Target sequence, UDP-N-acetylglucosamine transferase subunit ALG13: MGAKKVFVTVGTTKFDKLIEEVSKDEVLEVLHSLGYTFVQFQVGTGDSNERKHPKIHIKYDRYFENFAQEIESSDLIISHAGAGTCLEVLKQHKPLIVVINEDLMDNHQIELAQQLAKDGYLQCCTPRTLKDTLLERKFLQFKQYPNPDPRLFSRYLDKCMGFEIK

Starting minibinder sequence: MSLTRRIRRIIRRMLRVIREFLRRELKNPSSPEGAVMLLEAERAYDALEEMLRRLDEEDDDDD

Modelled complex:
Amino acid sequence: MGAKKVFVTVGTTKFDKLIEEVSKDEVLEVLHSLGYTFVQFQVGTGDSNERKHPKIHIKYDRYFENFAQEIESSDLIISHAGAGTCLEVLKQHKPLIVVINEDLMDNHQIELAQQLAKDGYLQCCTPRTLKDTLLERKFLQFKQYPNPDPRLFSRYLDKCMGFEIK
Amino acid sequence: MSLTRRIRRIIRRMLRVIREFLRRELKNPSSPEGAVMLLEAERAYDALEEMLRRLDEEDDDDD
Repeated sequence: MGAKKVFVTVGTTKFDKLIEEVSKDEVLEVLHSLGYTFVQFQVGTGDSNERKHPKIHIKYDRYFENFAQEIESSDLIISHAGAGTCLEVLKQHKPLIVVINEDLMDNHQIELAQQLAKDGYLQCCTPRTLKDTLLERKFLQFKQYPNPDPRLFSRYLDKCMGFEIK
Repeated sequence: MSLTRRIRRIIRRMLRVIREFLRRELKNPSSPEGAVMLLEAERAYDALEEMLRRLDEEDDDDD
């Protein structure tokens, strides 16, 4: 079985419940059963206790010099609902699970992640349902995210701001 | 009005435009084109919000 890597990221924020949930032996065993033998954590500003597992190589880091490279080298991304992270993962056409932070009730990013899941681009869950999400494996059957013209939204914004007034 | 205050007003206008776009498209998606702009819009929102935060710190120092 080839070495498959999971990248678990909270970006530069804090979401210790996500880090702790994936670090549980029961979740790591599910990841191992799916063929993953390397789990890289990005803990951001969090303070999670580091764990070890006899069959999985586990690393914890806070920040990465080349975030896109970290995604490129990974076979599954488990992420908080950060729009920048989601965009990078989907542009690279990687399987993505977005784990919702239930403590953030009024957050556009959560609604956005839920809409992308409804459209079939990723799978959403909570820390409590992450294990079941991994067993379900729907994240492996995702639509490829379109490669949008990066100027499309900036042109929309310019129009709304009265760009012609110059 | 100072240059910094003018820039802050422009950024606040941009944030309102982006927030309204996100609200509209998440509630009632208008097209596939609108859907693919959602992540770029949210990224732009986050970047502009950070710019505004930095400018507010500078204005407090200038006052």

The binder's two helices lie across a largely helical site. Helix 1 meets the target's hydrophobic F153, Y156, L157 and M161, while helix 2 covers A83, L87, L112, L116 and Y145, with polar H108 and Q109 nearby. Throughout, residues numbered up to 63 belong to the binder, and higher numbers to the target.

Every structure and effect described here comes from computational prediction, with nothing measured in the lab. Each variant is compared with the parent sequence, meaning the best design so far.

## Variant 1: position 18

Problem: What does I to F at position 18, in helix 1, do?

Solution: It is predicted to destabilize the complex. I18 rests against the target's F153 and L157, whereas the variant cannot be placed with confidence. A rigid ring may be too bulky here.

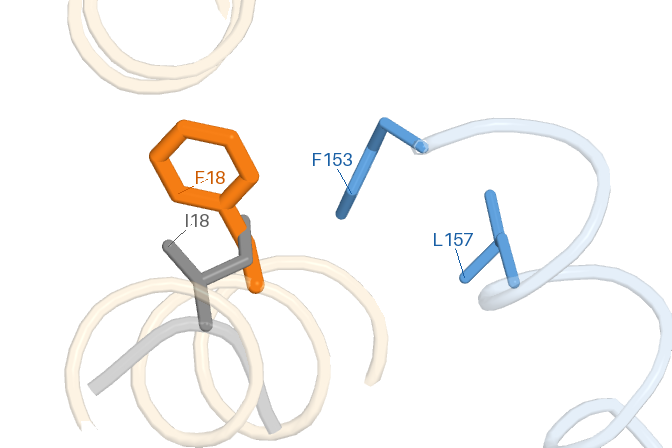
I to F at position 18, with the old side chain gray, the new one orange, and target residues F153 and L157 blue. Throughout, dashed lines are the polar contacts of just the one model drawn; the description keeps to bonds found in a majority of the models.

## Variant 2: positions 18, 22 and 39

Problem: How do I to W at position 18, L to H at position 22 and L to F at position 39 fare together?

Solution: The variant ranks lower. In the parent sequence, I18 meets F153 and L157, L22 grazes H108, and L39 sits among A83, L87, L116 and Y145. No reliable arrangement emerges afterward. Crowding is plausible, but this variant cannot single out a cause.

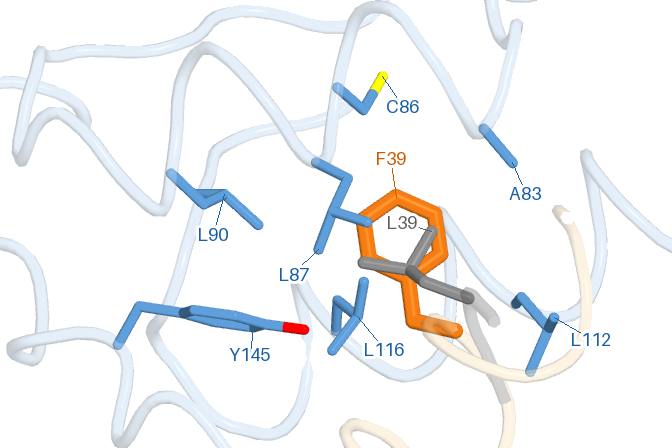
L to F at position 39, among the target's A83, L87, L116 and Y145.

## Variant 3: position 46

Problem: What follows from D to E at position 46, in helix 2?

Solution: The modelled interaction gets stronger, and E46 joins the parent sequence. Aspartate hydrogen bonds to Q109. Glutamate keeps that bond, lies against G82 and A83, and hydrogen bonds to the A83 backbone. Its extra methylene probably brings the carboxylate within reach of the start of a target helix, where backbone amides often welcome an acceptor.

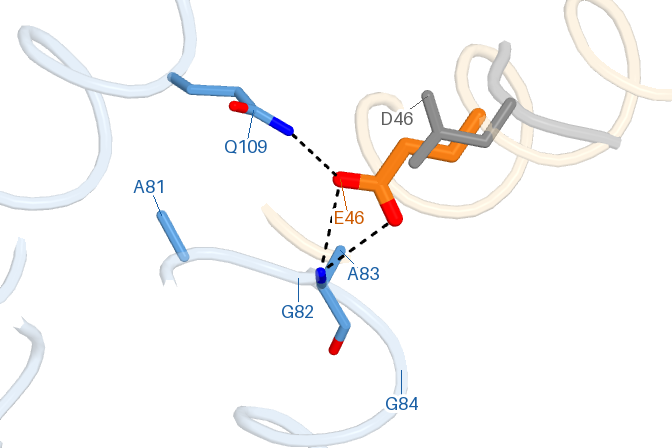
D to E at position 46, with the target's G82, A83 and Q109.

## Variant 4: position 39

Problem: How does L to V at position 39, in helix 2, compare?

Solution: It is predicted to be deleterious. Leucine occupies the pocket formed by A83, L87, L116 and Y145, while the valine variant's placement is uncertain. Valine is shorter and less comfortable in helices, and either property could matter.

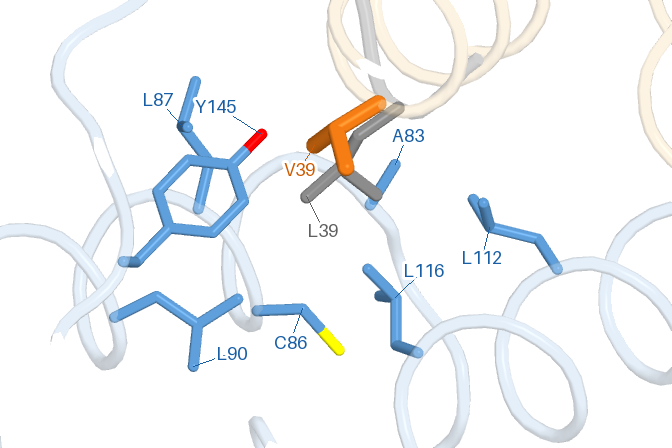
L to V at position 39, with the target's A83, L87, L116 and Y145.

## Variant 5: position 35

Problem: What is the effect of A to T at position 35, in helix 2?

Solution: The replacement is predicted to be neutral, and alanine stays. A35 has no consistent target contact, and threonine only brushes D119, apparently too lightly to matter.

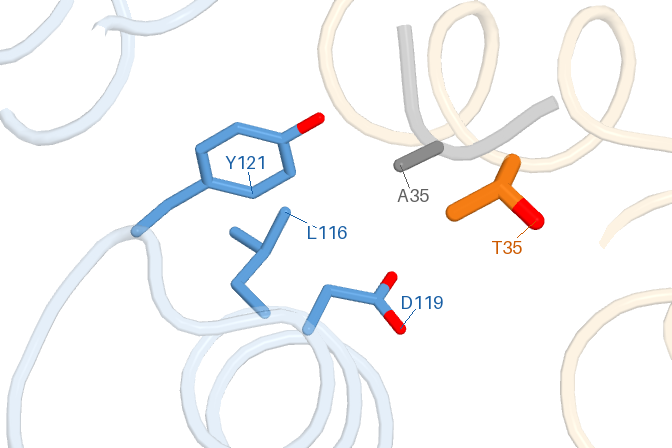
A to T at position 35, with the target's L116, D119 and Y121.

## Variant 6: positions 13 and 21

Problem: What happens with R to H at position 13 and F to I at position 21, both in helix 1?

Solution: The pair is predicted to diminish binding. H13 touches M161 as arginine does. I21 retains F153 and Y156 and adds L157 and C160. Elsewhere some contacts form, while P29 leaves Q115 and E40 leaves P150. Touching more residues may not make up for losing a ring beside aromatic partners, although the replacements' effects cannot be separated.

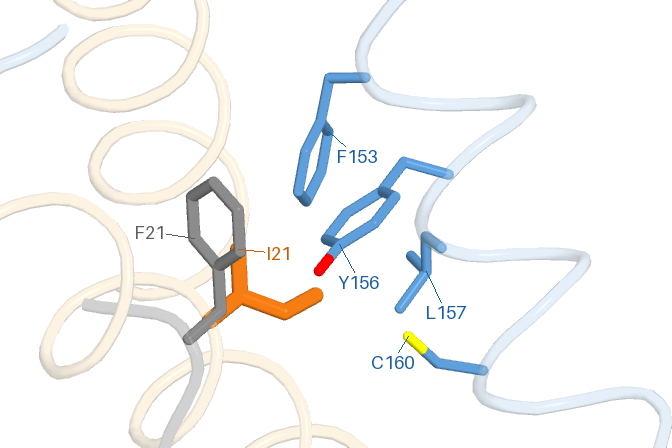
F to I at position 21, with the target's F153, Y156, L157 and C160.

## Variant 7: position 40

Problem: Where does E to V at position 40, in helix 2, rank?

Solution: It ranks lower. Both side chains lie against P150, so the local contacts offer no explanation. The cost may lie in wider shifts: L26 loses L112 and P29 loses Q115, even as V36 and R43 gain contacts.

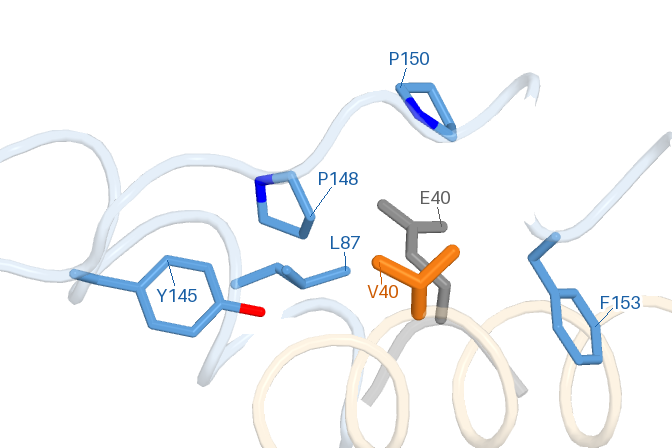
E to V at position 40, with the target's P148, P150 and F153.

## Variant 8: position 39

Problem: What does L to F at position 39 do on its own?

Solution: It is predicted to destabilize the complex severely. Leucine's seat among A83, L87, L116 and Y145 gives way to an unreliable placement. Taken with the valine result, this suggests a pocket that selects for shape as well as hydrophobicity.

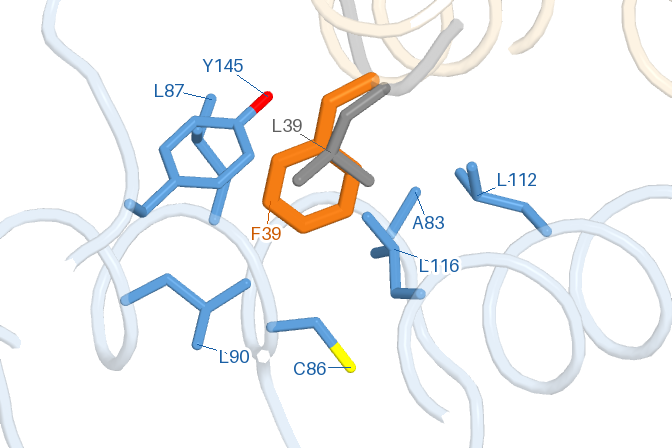
L to F at position 39, with the target's A83, L87, L116 and Y145.

## Variant 9: position 21

Problem: How does the complex respond to F to L at position 21?

Solution: The modelled interaction gets weaker. Leucine still meets F153 and Y156, though E40 loses touch with P150. Phenylalanine's broad, flat face probably suits these aromatic neighbors better, which would also fit the isoleucine variant.

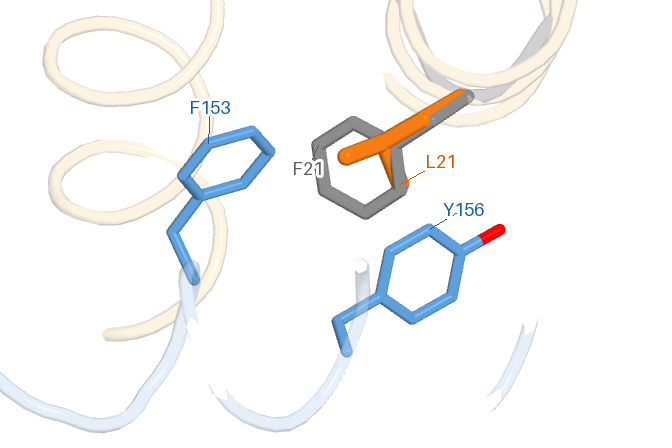
F to L at position 21, beside the target's F153 and Y156.

## Variant 10: position 41

Problem: What comes of A to P at position 41, in helix 2?

Solution: The variant ranks far lower. A41 sits against F153, and with proline no dependable binding arrangement is predicted. Proline lacks the amide hydrogen that a helix needs, so it likely distorts the segment carrying L39 and E46.

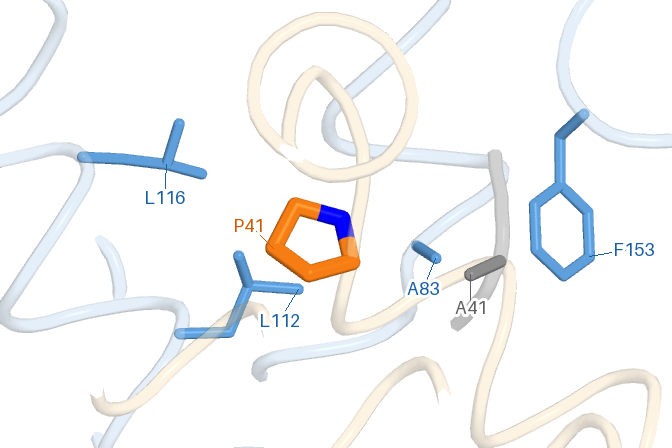
A to P at position 41, laid onto the parent's pose, with the target's A83, L112, L116 and F153.

## Variant 11: position 48

Problem: How does L to Y at position 48, in helix 2, fare?

Solution: It is predicted to be beneficial, and Y48 is carried forward. Leucine has no steady partner on the target, while the longer tyrosine just reaches L157. E46 also loses its hydrogen bond to Q109, so the contacts do not readily explain the gain.

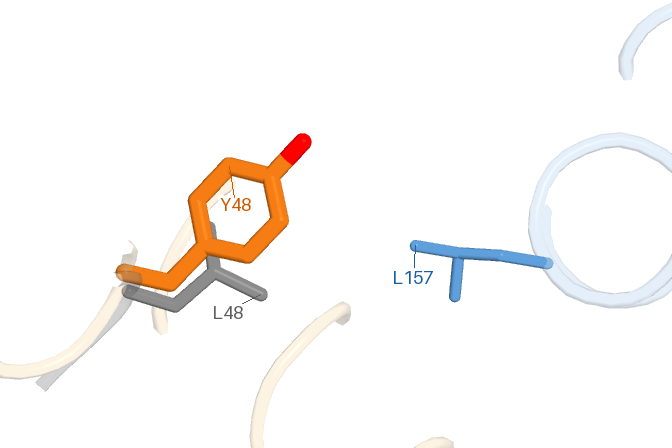
L to Y at position 48, near the target's L157.

## Variant 12: positions 28 and 38

Problem: What do N to R at position 28, in the loop, and L to A at position 38, in helix 2, do together?

Solution: They are predicted to diminish binding. Neither residue at position 28 engages the target consistently. L38 presses against L112, which alanine scarcely reaches. Lost hydrophobic packing is a plausible but unisolated cause, despite hydrogen bonds gained from S30 to D119 and from E46 to Q109.

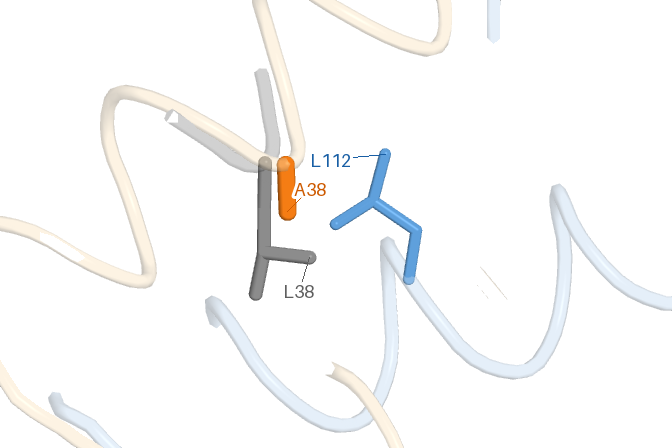
L to A at position 38, beside the target's L112.

## Variant 13: positions 13, 40 and 42

Problem: What results from R to V at position 13, E to D at position 40 and E to K at position 42?

Solution: The combination is predicted to be deleterious. V13 still touches M161 but loses arginine's hydrogen bond to its backbone. The shorter D40 only skims P150 and nearby residues. K42 stays against A83 and L112, trading a hydrogen bond to H108 for a salt bridge with D106. The losses may together outweigh that new charge pair.

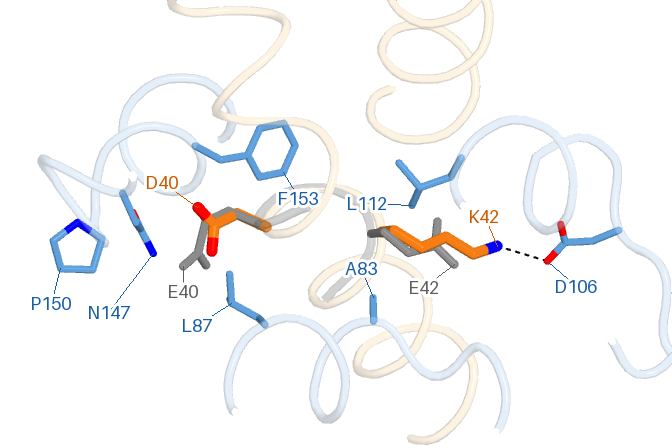
E to K at position 42 and E to D at position 40, with the target's A83, D106, L112 and P150.

## Variant 14: positions 40 and 42

Problem: How do E to Q at position 40 and E to G at position 42 compare with the parent sequence?

Solution: They are predicted to stabilize the complex, and both are kept. Q40 retains P150, adds packing against F153, and hydrogen bonds to the backbones of D149 and F153. Unlike a carboxylate, its amide can both donate and accept hydrogen bonds, which may suit this stretch.

G42 gives up the H108 bond and most contact with A83 and L112, while E46 gains bonds to Q109 and the G84 backbone. Glycine might let the helix settle differently, but neither replacement can take sole credit.

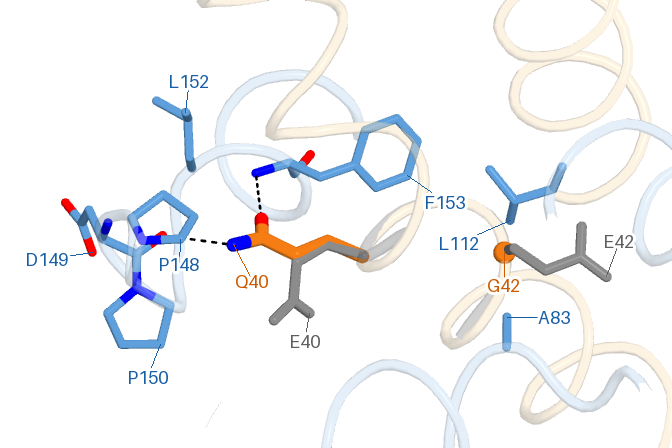
E to Q at position 40 and E to G at position 42, with the target's A83, L112, D149, P150 and F153.

## Variant 15: position 39

Problem: What does L to V at position 39 do in the updated parent sequence?

Solution: The modelled interaction gets much weaker. Valine keeps L87, L116 and Y145 but no longer reaches A83 or L112. It seems to underfill the pocket, and a new hydrogen bond from Q40 to the L152 backbone does not compensate.

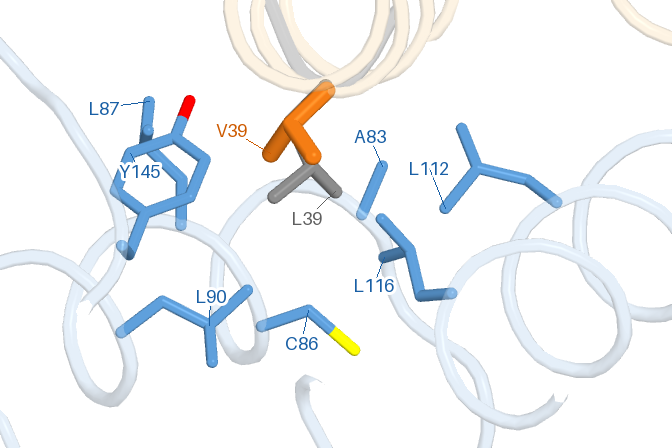
L to V at position 39, with the target's A83, L87, L112, L116 and Y145.

## Variant 16: positions 14, 17 and 23

Problem: What happens with M to K at position 14, V to I at position 17 and R to D at position 23, all in helix 1?

Solution: The set is predicted to boost binding and is carried forward. K14 keeps M161 and exchanges F163 for L157, presumably using its hydrocarbon stem. The larger I17 adds M161 to valine's contacts with L157 and C160. D23 hydrogen bonds to H108, which arginine only grazes. Any of these could contribute.

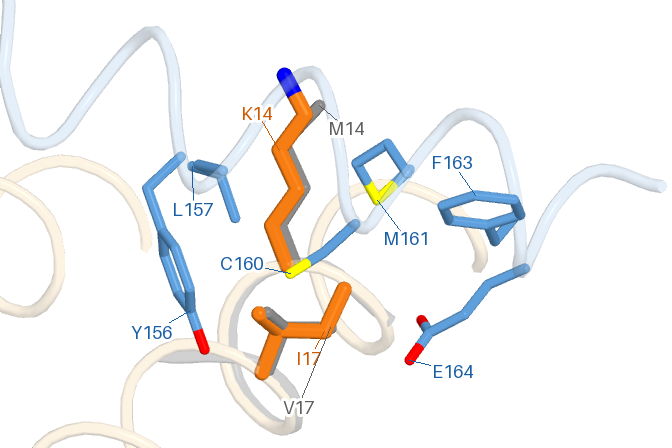
V to I at position 17 and M to K at position 14, with the target's L157, C160, M161 and F163.

## What this target wants

The best design overall is variant 16: MSLTRRIRRIIRRKLRIIREFLDRELKNPSSPEGAVMLLQAGRAYEAYEEMLRRLDEEDDDDD

It carries K14, I17, D23, Q40, G42, E46 and Y48, ranks far higher than the start, and has a confidently predicted interface.

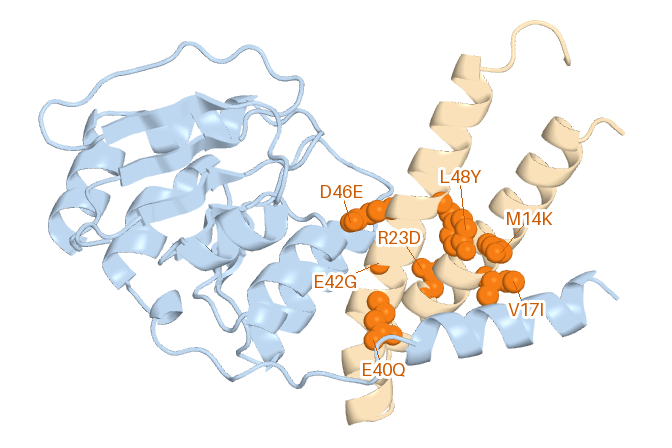
The whole final complex, with the target pale blue, the binder pale orange, and side chains that differ from the start as orange spheres.

The predictions favor closely fitted hydrophobic side chains. Leucine is preferred at binder position 39, in the pocket around the target's L87, L112, L116 and Y145, with L38 alongside. Against the target helix running through F153 to M161, the favored design places aliphatic I17 and I18, aromatic F21 and small A41.

Around that core, they favor polar side chains that reach the target's backbone: glutamate at position 46 and glutamine at position 40, the latter tested only with G42. D23 offers H108 a hydrogen bond partner, though its own contribution is unknown, and tyrosine is favored at position 48 for unclear reasons.

The predictions argue most strongly against valine or phenylalanine at position 39 and proline at position 41. They also disfavor an aromatic ring at position 18, loss of the ring at position 21, and valine at position 40.